# Substitutions in a minibinder against a Trm112 family protein

The target was a Trm112 family protein: MRIKTIEKLCCPFDKSDLNLTIISQDETENITEGLLICDNCKRVYPIISGIPIMSPDEYREFKLEQPVLERWEKHLEGKKVENFRLIS

The starting minibinder had this sequence: GLSSKQQYDIFFALDAILADDDKAFDELIKLAEKGDADKIIDVLSKNANKFDKEIKKIIIKVIELAKNNPKKLIKFITMFKKSVLKEYQ

All structures and outcomes here were computed, and none was tested experimentally.

## Trial 1: Lys5 to Gln

Changing binder Lys5 to Gln left predicted affinity about the same, so the starting design remained the incumbent. Neither side chain made a steady contact with the target from this spot on helix 1.

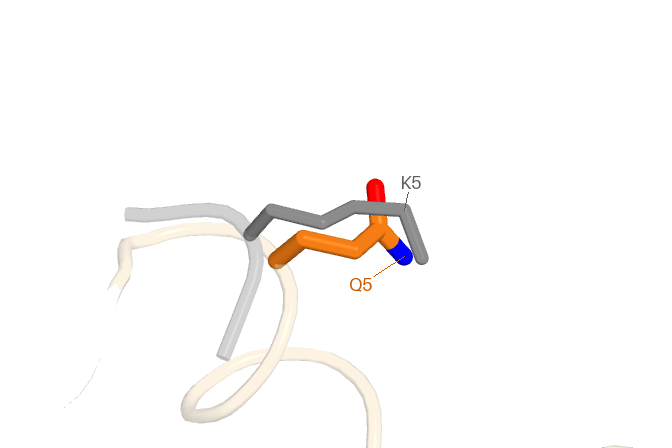
Lys5 to Gln, with the old side chain in gray and the new one in orange; target residues, blue in the close-ups, are too distant to appear here. Only one of the repeated predictions is pictured each time, with dashes for its possible hydrogen bonds; the text goes by what most predictions agree on, which may be fewer bonds.

## Trial 2: Asp15 to Tyr

Asp15 to Tyr, on helix 1, ranked level with the incumbent and was not kept. The aspartate had rested against target Met1 and Thr5, hydrogen bonding to the latter. In a shifted pose, tyrosine lay against target Leu9, Pro52 and Met54 and bonded to the Met54 backbone. Binder Phe11 moved from target Met1 and Ile51 to Ser55 and Pro56. The gains and losses apparently balanced.

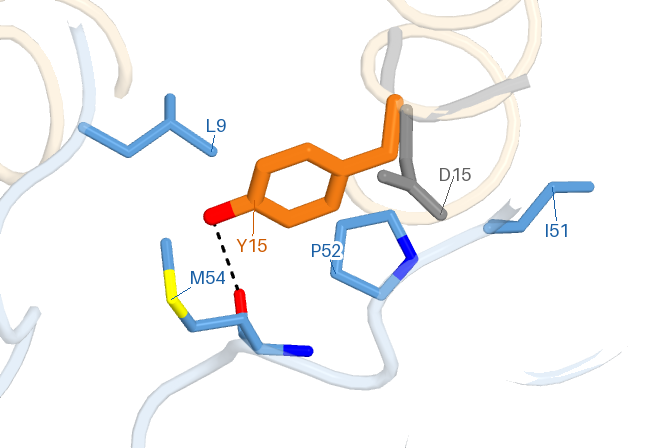
Asp15 to Tyr near target Leu9, Ile51, Pro52 and Met54, with the old binder overlaid on the new pose.

## Trial 3: Ala19 to Ile

Ala19 to Ile, also on helix 1, made no appreciable difference to predicted binding and was dropped. Alanine had only grazed target Arg2 and Lys4, whereas isoleucine met the hydrophobic Met1, Ile51 and Pro52. The pose shifted, taking binder Tyr8 from target Ile51 to Arg60, Glu61 and Leu64, so the added contact came with a wider exchange of partners.

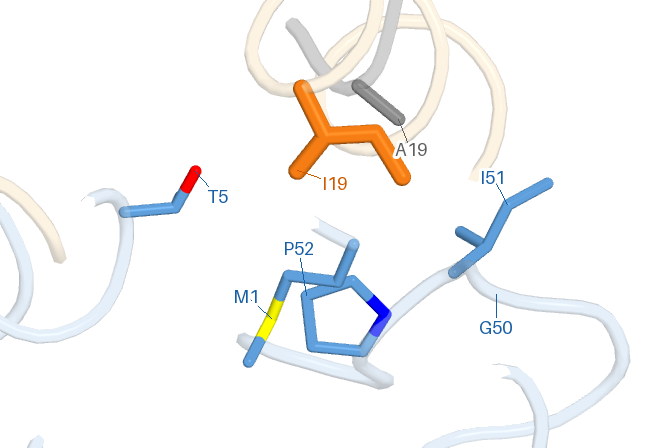
Ala19 to Ile near target Met1, Ile51 and Pro52, with the old binder overlaid on the new pose.

## Trial 4: Leu85 to Arg

Leu85 to Arg, in the binder's C-terminal loop, was predicted to weaken binding and was discarded. Leucine had made only glancing contact with target Lys8, Leu9 and Cys10. Arginine formed a salt bridge with target Asp17 and hydrogen bonds to the backbone from Glu7 to Leu9. However, the pose shifted and binder Leu18 lost its hold on target Lys4 and Thr5, which may have outweighed the local gains.

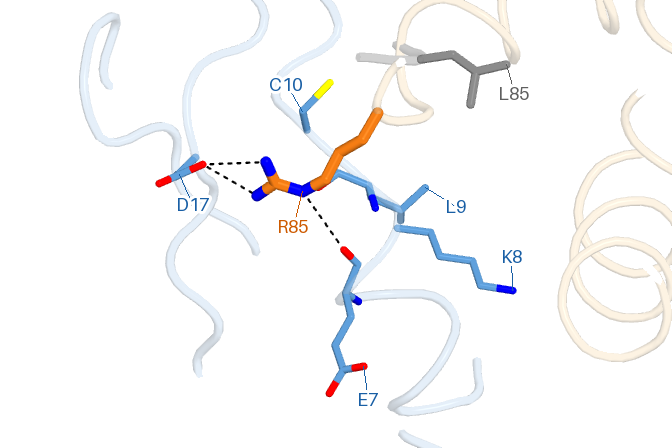
Leu85 to Arg beside target Glu7 through Cys10 and Asp17, with the old binder overlaid on the new pose.

## Trial 5: Asp15 to Asn

Asp15 to Asn was predicted to strengthen binding greatly, and this design became the incumbent. Position 15 left target Met1 and Thr5 to settle against Pro52 and Met54, hydrogen bonding to the backbone of each. As the pose shifted, binder Gln7 reached target Tyr59, and binder Tyr8 exchanged target Ile51 for Arg60 and Glu61.

Asparagine is nearly the size of aspartate, but it is neutral and can donate hydrogen bonds as well as accept them. That plausibly suited exposed backbone among hydrophobic side chains, where burying a charge would be costly. Trials 2 and 3 had produced some of the same rearrangements without benefit, which suggests that the fit of the amide itself mattered.

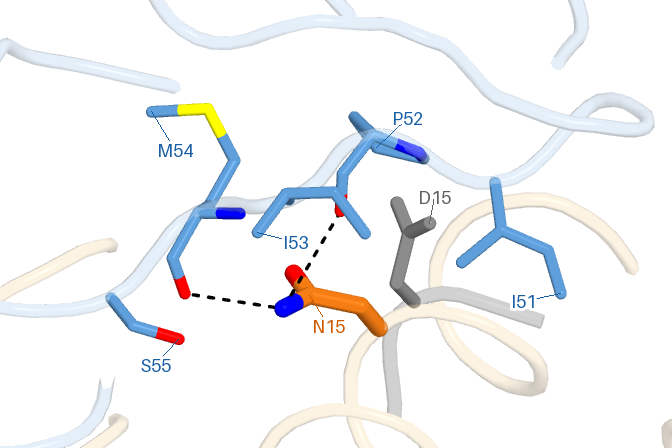
Asp15 to Asn beside target Ile51 through Ser55, with the old binder overlaid on the new pose.

## Trial 6: Asn15 to Ser

With Asn15 to Ser, predicted affinity decreased sharply, so asparagine stayed. Serine kept a hydrogen bond to the target Pro52 backbone but lost the bond to Met54 and the close packing with both residues. Removing the original charge was evidently not enough. Serine was probably too short to span this stretch, and the bulky tyrosine had bonded only at the Met54 end.

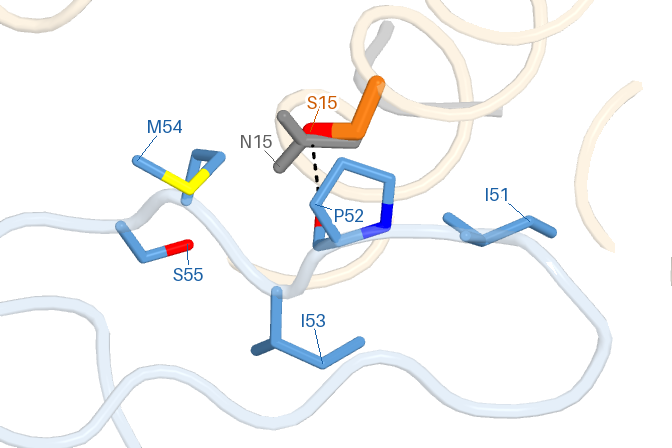
Asn15 to Ser beside target Ile51 through Ser55.

## Trial 7: Ala19 to Trp

Ala19 to Trp was strongly disfavored by the calculation and was rejected. In the incumbent's pose, alanine sat against target Met1 and its backbone hydrogen bonded to target Arg2. Tryptophan instead spread over target Thr5, Lys8, Leu9 and Pro52, and binder Leu18 also lost its backbone bond to Arg2. The large ring may have crowded out the target's N-terminus. The smaller isoleucine had been tolerated, though in a design that still carried Asp15.

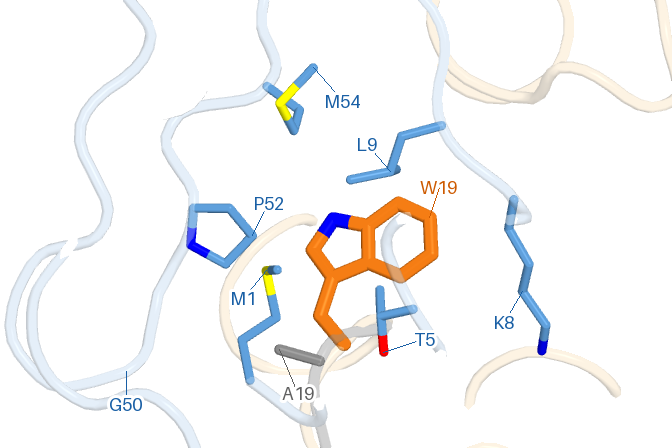
Ala19 to Trp among target Met1, Thr5, Lys8, Leu9 and Pro52.

## Trial 8: Asp22 to Glu

Asp22 to Glu, on helix 2, was expected to leave affinity essentially unchanged and was not adopted. Aspartate had formed salt bridges with target Arg2, Lys4 and Lys8, while glutamate hydrogen bonded to Thr5 and leaned on Lys8. The backbone bonds from binder Leu18 and Ala19 to target Arg2 disappeared too, so their loss alone probably did not explain the tryptophan result.

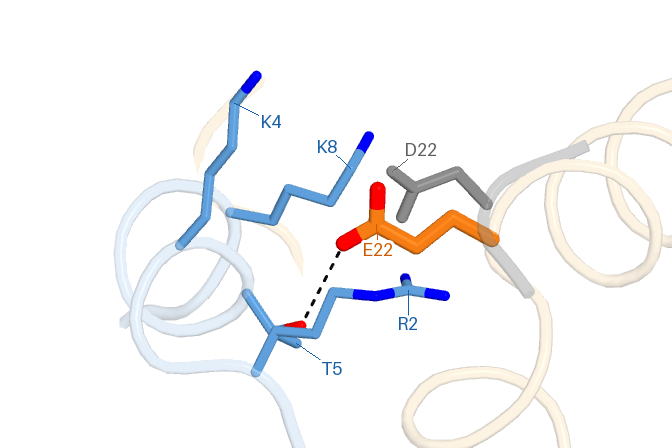
Asp22 to Glu with target Arg2, Lys4, Thr5 and Lys8.

## Trial 9: Lys86 to Gln

Lys86 to Gln, in the C-terminal loop, ranked worse, and the incumbent stood. Glutamine preserved the main-chain hydrogen bond with target Lys8 and added contacts along Lys8 to Cys10, but it could not replace the salt bridge to target Asp17. Binder Gln89 also came away from target Cys10 and Lys15. Either loss could have been responsible.

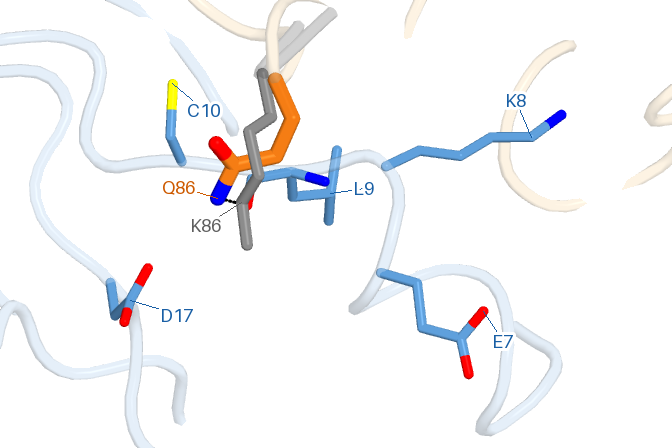
Lys86 to Gln beside target Glu7 through Cys10 and Asp17.

## Trial 10: Ala16 to Gly

Predicted affinity held steady with Ala16 to Gly, which was not carried forward. The methyl group on helix 1 had rested on target Ile51, and glycine scarcely reached it. That small contact seemed to contribute little.

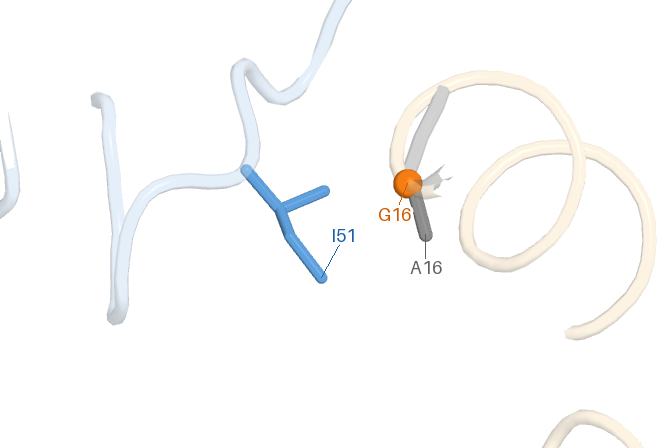
Ala16 to Gly next to target Ile51.

## Trial 11: Lys86 to Asn

Lys86 to Asn was expected to reduce affinity, so lysine was retained. Asparagine kept the main-chain bond with target Lys8 and added one to the Glu7 backbone. As with glutamine, the salt bridge to target Asp17 vanished and binder Gln89 lost contacts with target Cys10 and Lys15. Together, these neutral amides suggested that the long, positive lysine helped hold the binder's tail in place.

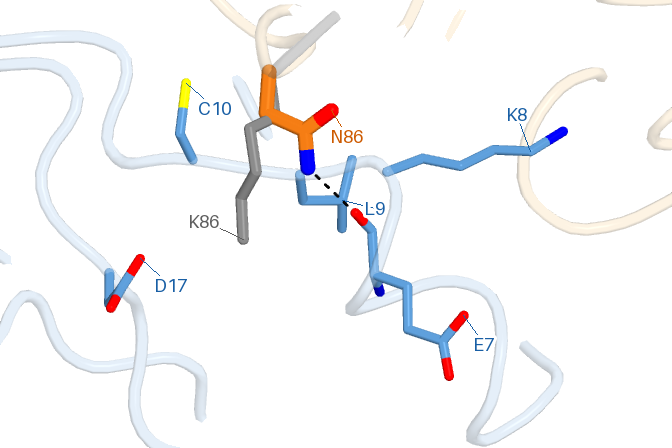
Lys86 to Asn beside target Glu7 through Cys10 and Asp17.

## Trial 12: Gln89 to Met

Gln89 to Met, at the binder's C-terminus, decreased predicted affinity and was set aside. Glutamine had lain against target Cys10 and Lys15 and hydrogen bonded to the lysine. Methionine, similar in size but lacking the polar amide, found no lasting contact. This supported the idea that disturbing Gln89 had contributed to the results at position 86.

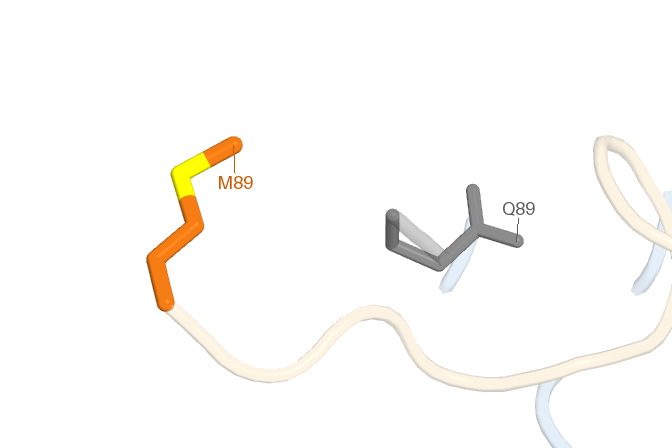
Gln89 to Met, with the old binder overlaid on the new pose and no target residue near enough to draw.

## Trial 13: Asp22 to Trp

Asp22 to Trp ranked about the same as the incumbent, which stayed. The salt bridges to target Arg2, Lys4 and Lys8 gave way to contact with Lys8 alone. Elsewhere, binder Leu18 gained contact with target Thr5 and Leu9, and binder Asn15 bonded to target Ser55. These gains may have compensated, but alongside the glutamate result, the salt bridges looked dispensable.

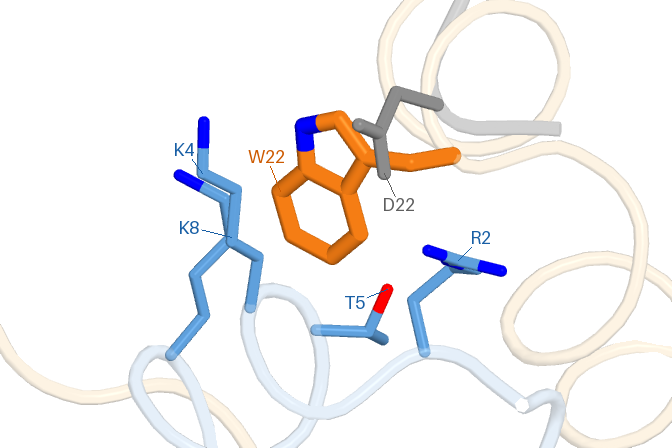
Asp22 to Trp with target Arg2, Lys4, Thr5 and Lys8.

## Trial 14: Asp21 to Lys

Asp21 to Lys, in the loop before helix 2, was neither favored nor disfavored by the calculation and was not kept. Aspartate had only brushed target Arg2, and lysine had no stable partner. The position was probably too peripheral for even a charge reversal to matter.

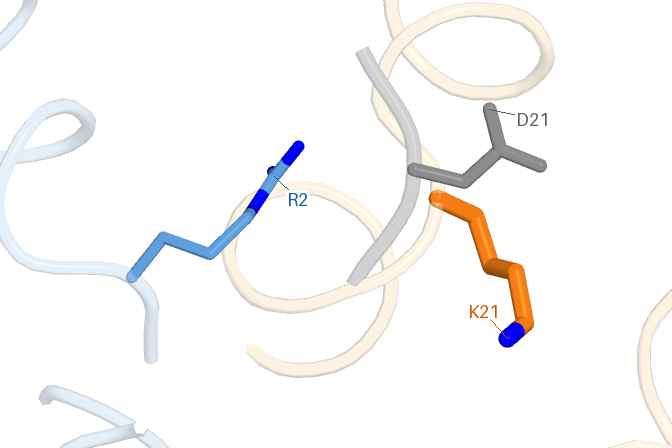
Asp21 to Lys near target Arg2.

## Trial 15: Lys56 to Arg

Lys56 to Arg had no clear effect on predicted binding, leaving the incumbent in place. The substitution preserved the charge at a helix 4 position where neither residue steadily engaged the target.

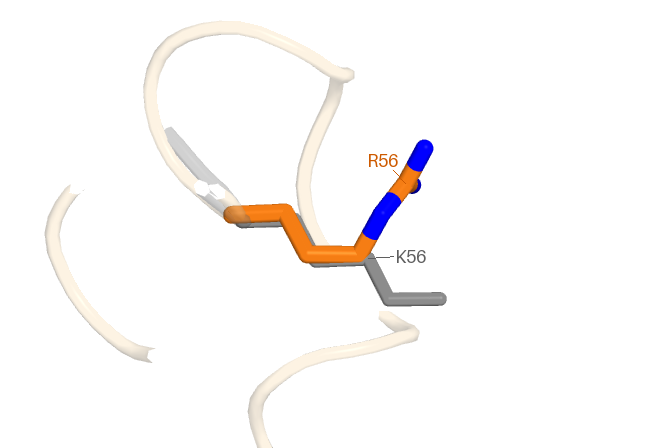
Lys56 to Arg, with no target residue close enough to show.

## Trial 16: Ser83 to Ala

Ser83 to Ala, on helix 5, ranked on a par with the incumbent and was not retained. Serine had skimmed target Cys10 through Pro12, Lys15 and Pro56. Alanine settled against Pro56, and binder Lys86 gained contact with target Lys8 and Cys10, but these additions were apparently too minor to register.

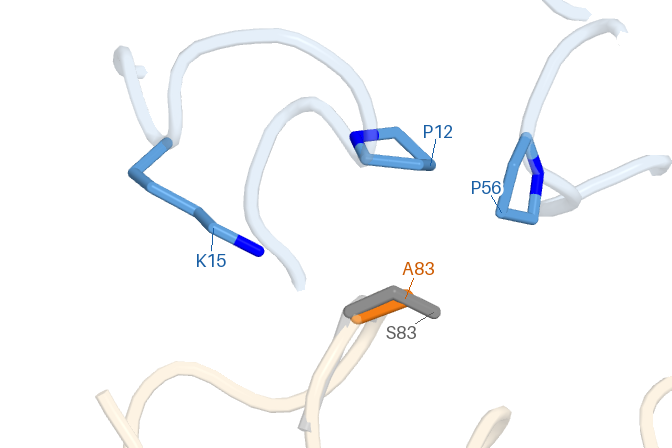
Ser83 to Ala near target Pro12, Lys15 and Pro56.

## Trial 17: Ile60 to Glu

Ile60 to Glu left predicted affinity much as it was and was not taken forward. Neither residue on helix 4 held a contact with the target, which probably explained why exchanging a hydrophobic side chain for a charged one mattered so little.

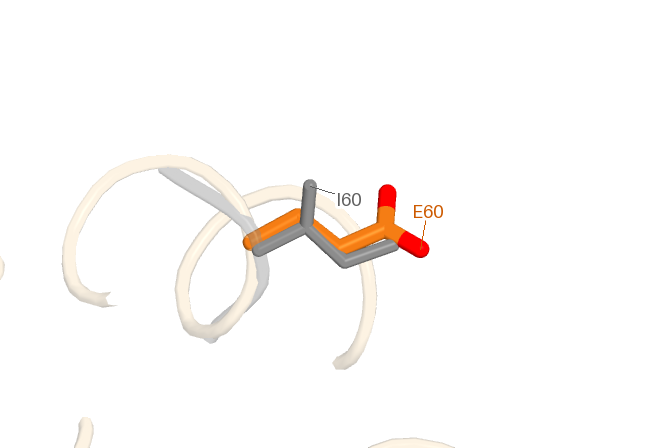
Ile60 to Glu, with no target residue within drawing range.

## Trial 18: Tyr8 to Arg

Tyr8 to Arg, on helix 1, was expected to enhance affinity and gave the new incumbent. Tyrosine had lain against target Arg60, Glu61 and Leu64. Arginine kept Arg60 and Glu61 and exchanged Leu64 for Tyr59. Its positive charge may have suited the nearby acidic Glu61 and aromatic Tyr59, but no salt bridge appeared, so the contacts did not settle the reason.

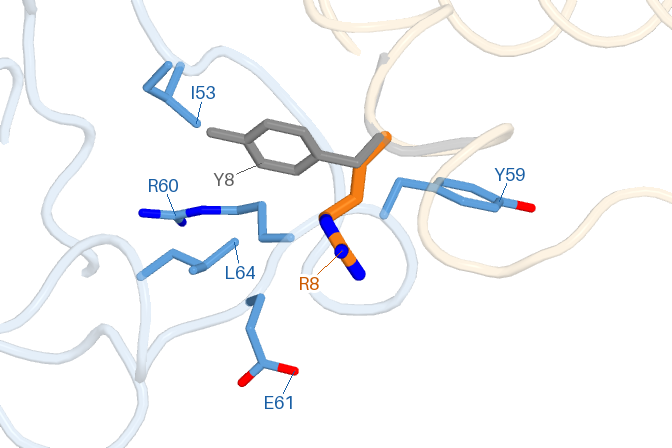
Tyr8 to Arg among target Ile53, Tyr59, Arg60, Glu61 and Leu64.

## The final design

The best design combined Asp15 to Asn with Tyr8 to Arg and ranked far better than the start, with a confidently predicted interface.

Its sequence was: GLSSKQQRDIFFALNAILADDDKAFDELIKLAEKGDADKIIDVLSKNANKFDKEIKKIIIKVIELAKNNPKKLIKFITMFKKSVLKEYQ

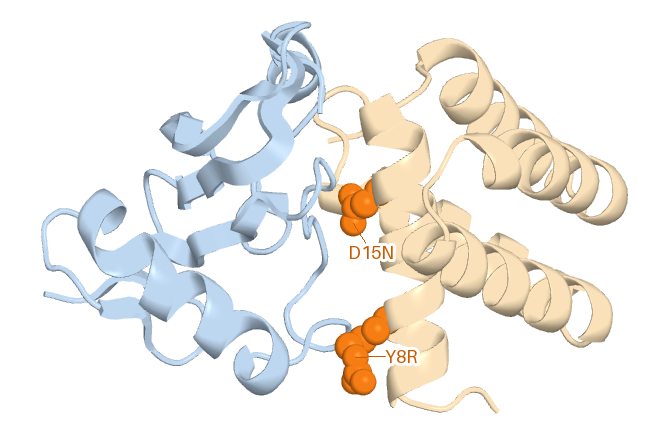
The final complex, with the target in pale blue, the binder in pale orange, and the substituted Arg8 and Asn15 side chains as orange spheres.

## What this target wants from a binder

Above all, the predictions favored asparagine at binder position 15, where a compact, neutral amide could bond to the backbone of both target Pro52 and Met54. Aspartate, serine and tyrosine all fell short of it. At position 8 they preferred arginine to tyrosine against target Tyr59 through Glu61. Between these sites, binder Phe11 covered target Ser55, Pro56 and Tyr59, and binder Phe12 covered target Ile51 and Ile53, although neither aromatic residue was varied.

In the binder's tail, Val84 and Lys86 paired with the target backbone at Cys10 and Lys8. The calculation favored a positive lysine at 86 facing target Asp17 and a polar glutamine at 89 facing target Lys15.

The changes it disfavored elsewhere were a bulky tryptophan at binder position 19, arginine at 85, neutral amides at 86 and methionine at 89, even though several of these added local contacts. It was indifferent to the substitutions tried at 5, 16, 21, 22, 56, 60 and 83, including those that removed the conspicuous salt bridges of binder Asp22.